Side-chain substitutions in a minibinder against a DUF2693 domain protein

A tryptophan, set on a strand between a glycine and an arginine, was the landmark of this binding site. It belonged to the target, a DUF2693 domain-containing protein from a Flavobacteriales bacterium. Every structure and binding effect described here was computed rather than measured.

Target sequence: MNLVKETVAQMKGIPEEKELVEALQKAIFEITFNKLDGEERIMTCTKITDMIPEESRPKTDKKAKEGTVTVWDINAKGWRSFRYDRVTKAVPCIF

Starting 91-residue minibinder: MRRELAVFDTVDDMGNPARIFVYRERKPDGEEYLVILIRSFIDGQEYVGAPMEFPLADLRTPEGVRKLRRLLRDFKGVEERVLEVADRALQ

Backbone model:
Amino acid sequence: MNLVKETVAQMKGIPEEKELVEALQKAIFEITFNKLDGEERIMTCTKITDMIPEESRPKTDKKAKEGTVTVWDINAKGWRSFRYDRVTKAVPCIF
Amino acid sequence: MRRELAVFDTVDDMGNPARIFVYRERKPDGEEYLVILIRSFIDGQEYVGAPMEFPLADLRTPEGVRKLRRLLRDFKGVEERVLEVADRALQ
Repeated sequence: MNLVKETVAQMKGIPEEKELVEALQKAIFEITFNKLDGEERIMTCTKITDMIPEESRPKTDKKAKEGTVTVWDINAKGWRSFRYDRVTKAVPCIF
Repeated sequence: MRRELAVFDTVDDMGNPARIFVYRERKPDGEEYLVILIRSFIDGQEYVGAPMEFPLADLRTPEGVRKLRRLLRDFKGVEERVLEVADRALQ
């Protein structure tokens, strides 16, 4: 039982890593996370296949490494990654 | 018609290797663009961004340059190098 990790995520309203990855496949999120240099980044991102240009969709269905989330940054029109344990806020965008 | 001006190897904010391709492209209406294409390697897999197009005329303005800088700031050490390539394309 991983009480400490699950409890911290639930207290901040952040889905567990697996749930966040699954939710990103169905919605656009505003993710707030800390970059390696300590600066805060807010990224509007998704994993919804239909929102990713066909030429940019991954060519293989390789599973992401645990702890790292790979997403399509909508504003940068490119792929980025962040570490789940650096996420401070995850909010679905309402349309 | 798309002509390659430069290729840079770098890393993104998370240390993922990336390669940035800089092209010059003239559209059928005669307008020319700087085109940025970025390939990243994340968790051993290649990811390709969409082409980001910057009209060369816009790169003569502070607003156009700011948009280009914002894209490039996600990558280590390439901002000024790409701006030098853009300046040469404007001559």

In the starting model, binder Ile42 and Tyr47 rested on that tryptophan, Trp79. Binder Met14 lay against target Leu36, Phe82 and Arg83, while binder Asp74 and Phe75 met target Arg80. Each trial made one substitution in the baseline, meaning the best design so far.

The D74R variant's predicted grip on the target was looser than before. Asp74, in a binder loop, had formed salt bridges with target Arg41 and Arg80. The new arginine still touched Arg80 but brought like charges together, so attraction had probably given way to repulsion.

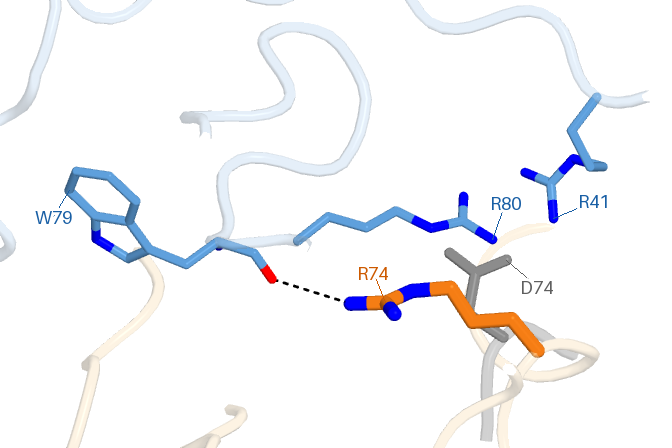
D74R beside target Arg41, Trp79 and Arg80, with the old side chain in gray, the new one in orange and target residues in blue. These views use one predicted model apiece and draw its polar contacts as dashes; the discussion ignores those that don't recur across predictions.

Carrying M14D, the binder formed a modelled interaction weaker than the baseline's. The loop methionine had nestled against target Leu36, Phe82 and Arg83, whereas aspartate only grazed Leu36, Ser81 and Phe82. A short, charged side chain was presumably a poor partner for this partly nonpolar patch.

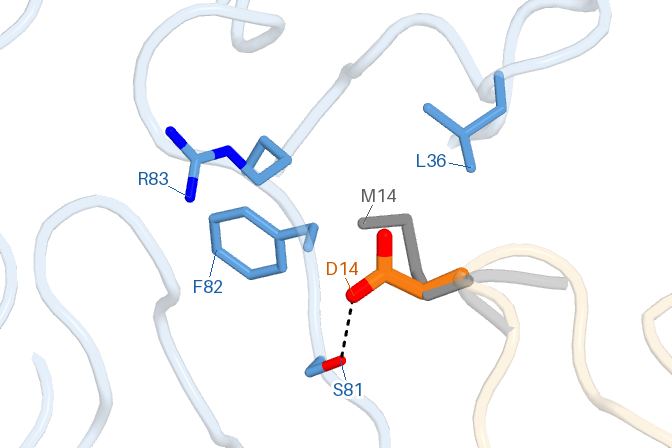
M14D with target Leu36, Ser81, Phe82 and Arg83.

S40V was flagged for a predicted gain in affinity. On the binder's third strand, serine and valine alike only brushed target Trp79, and binder Ile42 lost its contact with that ring. The contacts did not explain the gain, though valine's preference for strands may have steadied the sheet. S40V entered the baseline.

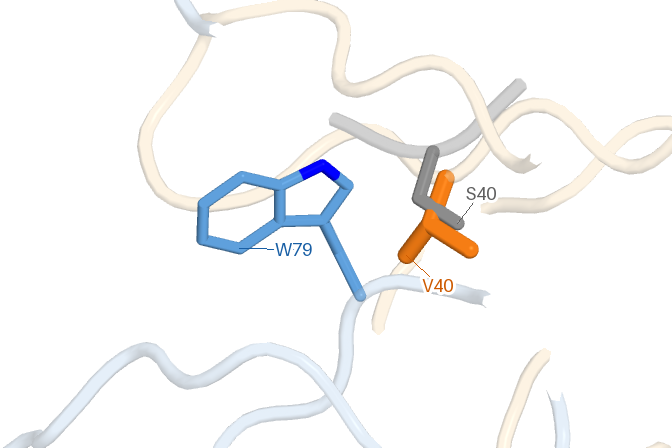
S40V with target Trp79.

When F75L was evaluated, the result was predicted to bind about as tightly as the baseline. The loop phenylalanine had leaned on target Arg80, while leucine made no lasting contact with the target. That ring contact therefore seemed dispensable. With no gain to keep, the baseline retained Phe75.

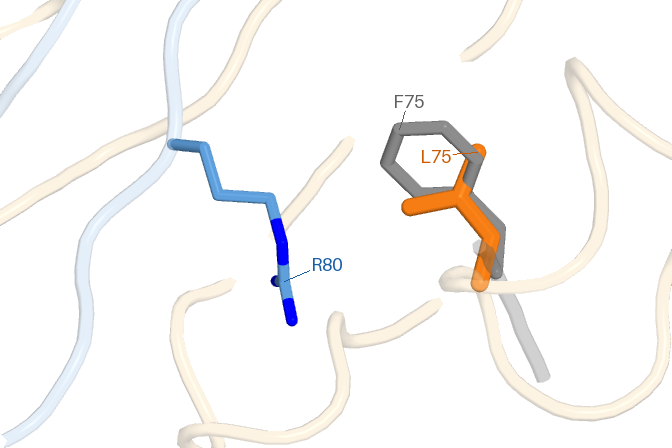
F75L with target Arg80.

The Y47N variant's computed grip was about the same as before. From the binder's fourth strand, tyrosine had reached target Pro58, Thr70 and Trp79, and the smaller asparagine kept only Trp79. The wider reach apparently added little, but nothing favored the substitution, and Tyr47 stayed.

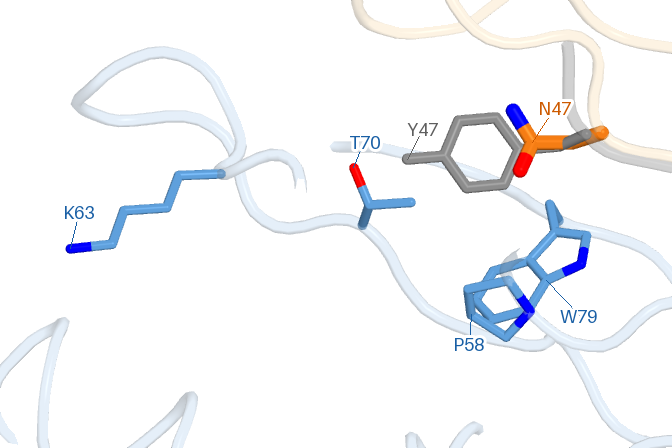
Y47N with target Pro58, Lys63, Thr70 and Trp79.

With M14F, the binder's predicted interaction was weaker than that of the baseline. Phenylalanine met target Phe33 and Ser81, giving up methionine's contacts with Leu36, Phe82 and Arg83. Nonpolar character alone seemed insufficient here, perhaps because a rigid, flat ring could not settle where an aliphatic chain had.

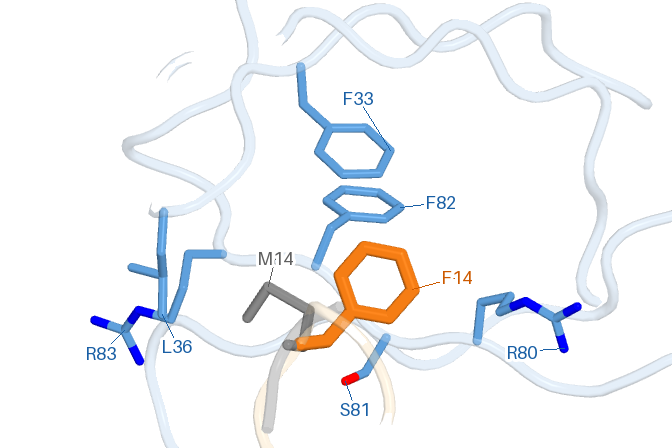
M14F with target Phe33, Leu36, Ser81, Phe82 and Arg83.

Q45N registered as probably neutral for predicted affinity. In the baseline, this fourth-strand glutamine only skimmed target Thr60 and Lys62, and the shorter amide settled against Lys62. Elsewhere, binder Met14 traded target Arg83 for Lys35, and binder Ile42 picked up target Arg80. These shifts brought no clear advantage, and the substitution was set aside.

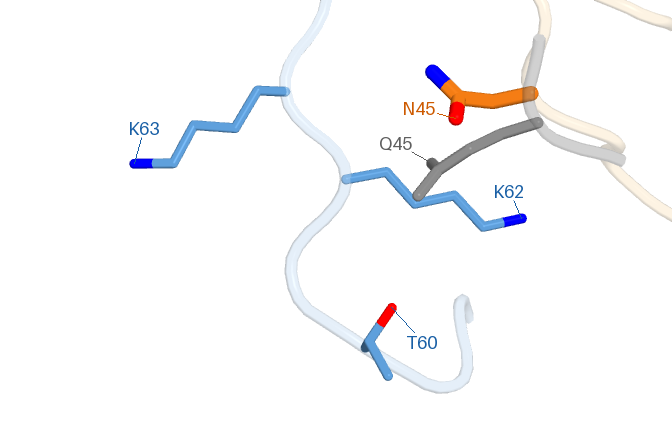
Q45N with target Thr60, Lys62 and Lys63.

Evaluation of D74Q gave a binder expected to hold the target more loosely than the baseline. Glutamine hydrogen-bonded to target Arg41 and Arg80 where aspartate had formed salt bridges. It also removed a negative charge near target Asp73, but that relief apparently did not repay the lost charge pairing. Binder Met14 and Tyr47 also lost touch with target Arg83 and Thr70, respectively. Together with D74R, this suggested that the negative charge itself mattered.

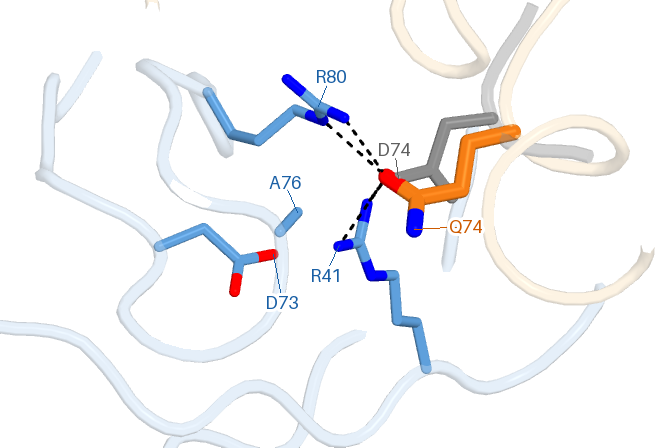
D74Q with target Arg41, Asp73, Ala76 and Arg80.

The F75Q variant's modelled hold on the target was looser than before. Like leucine, glutamine gave up the contact with target Arg80, so that loss alone could hardly be the cause. This time other contacts also went: binder Met14 with target Arg83, binder Met52 with target Lys77, and binder Leu71 with target Ala76. A hydrophobic residue at position 75 may have helped keep the surrounding binder surface in shape.

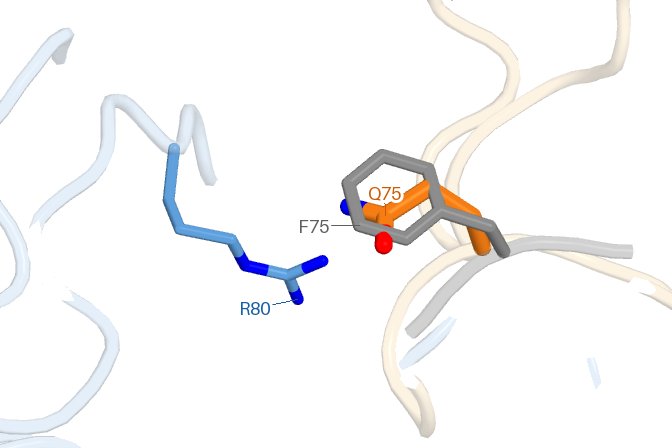
F75Q with target Arg80.

Carrying I42W, the binder formed a predicted interaction that roughly matched the baseline's. On the third strand, isoleucine had touched target Ser81, and tryptophan lay against Thr70 instead. Binder Tyr47 meanwhile lost Thr70, and binder Asp43 lost target Lys65. The large ring seemed merely to redistribute contacts, and it was not kept.

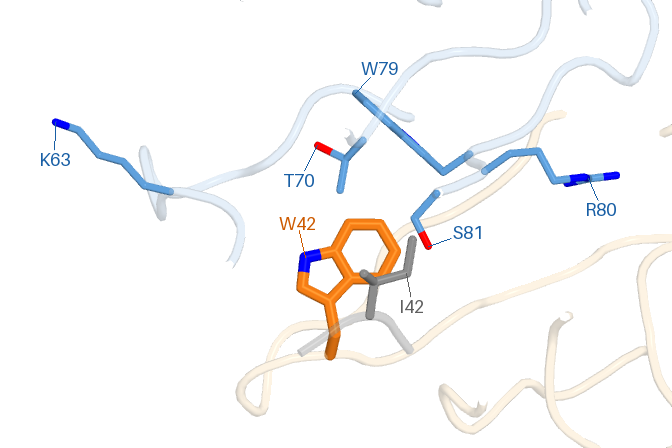
I42W with target Thr70, Trp79, Arg80 and Ser81.

R73Q was flagged for a computed rise in affinity. The arginine, on the binder's second helix, had had no stable partner on the target. Glutamine lay against target Arg41, and its backbone hydrogen-bonded to target Lys35. Removing a positive charge plausibly eased the approach to these basic residues. R73Q joined S40V in the baseline.

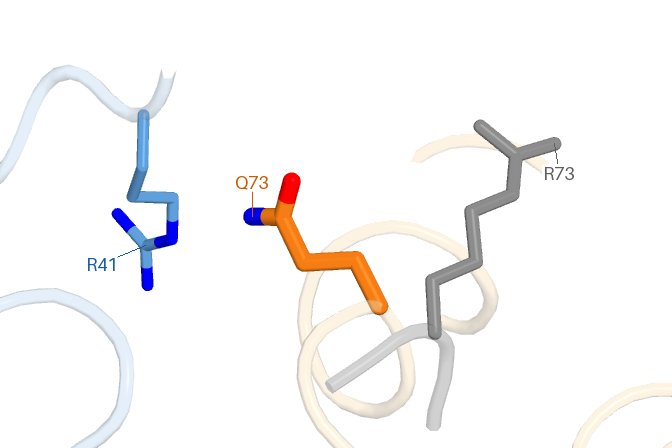
R73Q with target Arg41.

When M14I was evaluated, the result was a tighter predicted binder than the baseline. Isoleucine preserved the contacts with target Leu36, Phe82 and Arg83 and added Thr68 and Ser81. Elsewhere, binder Ile42 met target Thr70 and the backbone of binder Leu71 hydrogen-bonded to target Arg80, although binder Asn16 lost its hydrogen bond to target Ser81 and binder Ala50 its packing against target Lys77. A compact, branched aliphatic chain probably fitted this patch better than methionine, aspartate or phenylalanine had. M14I was carried forward.

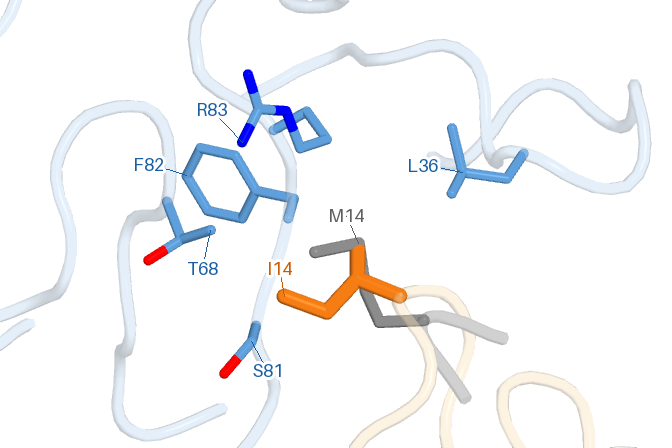
M14I with target Leu36, Thr68, Ser81, Phe82 and Arg83.

The A50Y variant's expected grip was neither clearly tighter nor looser than before. This binder loop residue kept its backbone-to-backbone hydrogen bond with target Lys77, and the ring added contacts with target Pro53, Glu55 and Lys77. The cost of shielding charged groups from water may have offset the extra packing. Ala50 remained.

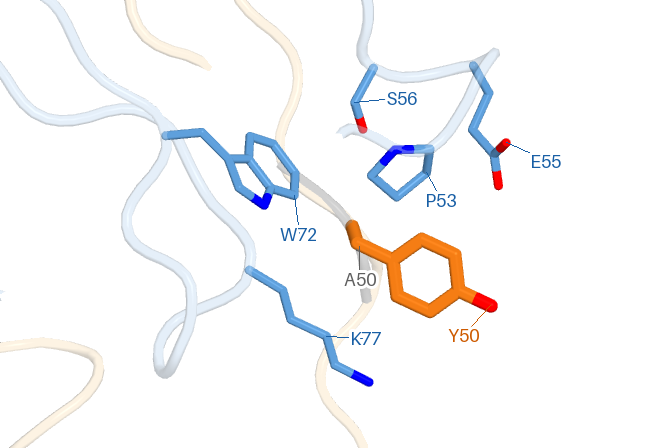
A50Y with target Pro53, Glu55, Ser56, Trp72 and Lys77.

With M52I, the modelled interaction was on a par with the baseline's. Methionine on the binder's fifth strand had covered target Ala76 and Lys77, while isoleucine reached only Lys77. The exchange that had helped at position 14 brought no benefit in these surroundings and was not adopted.

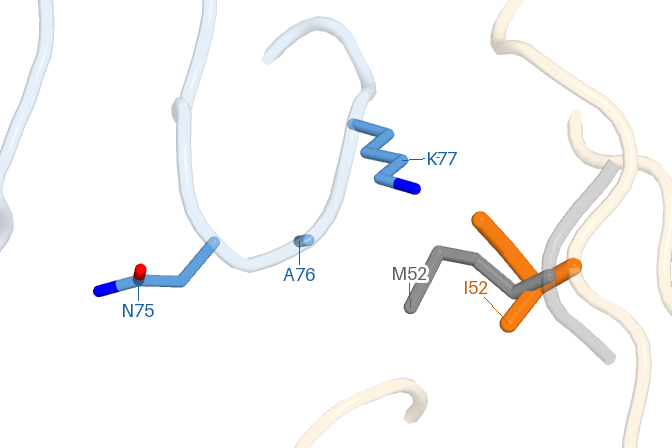
M52I with target Asn75, Ala76 and Lys77.

G49L was flagged for a large predicted loss of affinity. The binder's loop glycine had sat in light contact with target Ser56, Trp72, Lys77, Gly78 and Trp79. With leucine, the binder could not be placed reliably on the target, so no new contacts could be read. Most likely there was too little room for a bulky side chain between binder Val48 and Ala50, whose backbones had both hydrogen-bonded to the target.

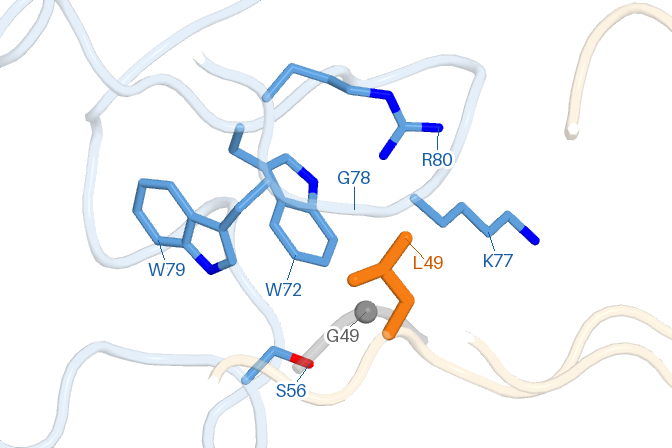
G49L with target Ser56, Trp72, Lys77, Gly78 and Trp79.

Evaluation of G49S gave a binder predicted to be about as tight as the baseline. Serine kept glycine's glancing contacts except that with target Trp79, and binder Asp13 gained a hydrogen bond to the backbone of target Asp37. The position thus appeared to need a small residue, though not strictly glycine. Gly49 was retained.

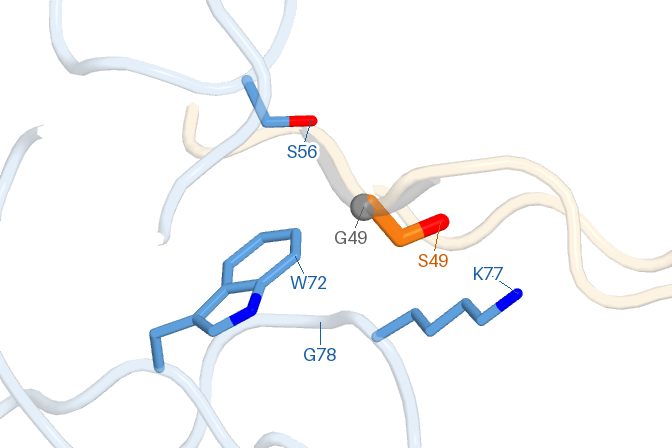
G49S with target Ser56, Trp72, Lys77 and Gly78.

The best design overall was S40V+R73Q+M14I. It was predicted to bind far better than the starting design, and its interface was modelled with confidence.

Final sequence: MRRELAVFDTVDDIGNPARIFVYRERKPDGEEYLVILIRVFIDGQEYVGAPMEFPLADLRTPEGVRKLRRLLQDFKGVEERVLEVADRALQ

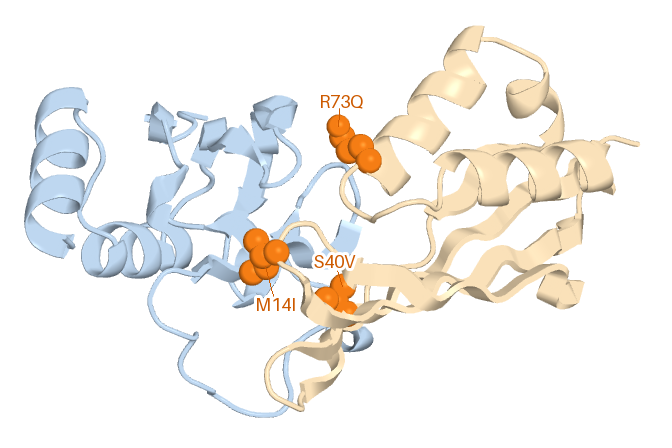
The whole final complex, with the target in pale blue, the binder in pale orange and the side chains of S40V+R73Q+M14I as orange spheres.

Against this target, the predictions favored an aliphatic residue at binder position 14, with isoleucine the best of those tried, facing target Leu36, Thr68 and Ser81 through Arg83. They favored a negative charge at binder position 74, where aspartate finally paired with target Lys35, Arg41 and Arg80, and neutral glutamine beside it at 73. Valine at binder position 40 and a hydrophobic residue at 75 were also preferred, probably as structural support. Binder position 49 called for a small residue between the backbone hydrogen bonds from binder Val48 and Ala50 to target Ser56 and Lys77. Binder positions 42, 45, 47, 50 and 52 each tolerated the one alternative tried, without benefit. The binder features that the predictions disfavored were aspartate or a phenyl ring at 14, positive charge at 73 or 74, a neutral amide at 74 or 75, and above all bulk at 49.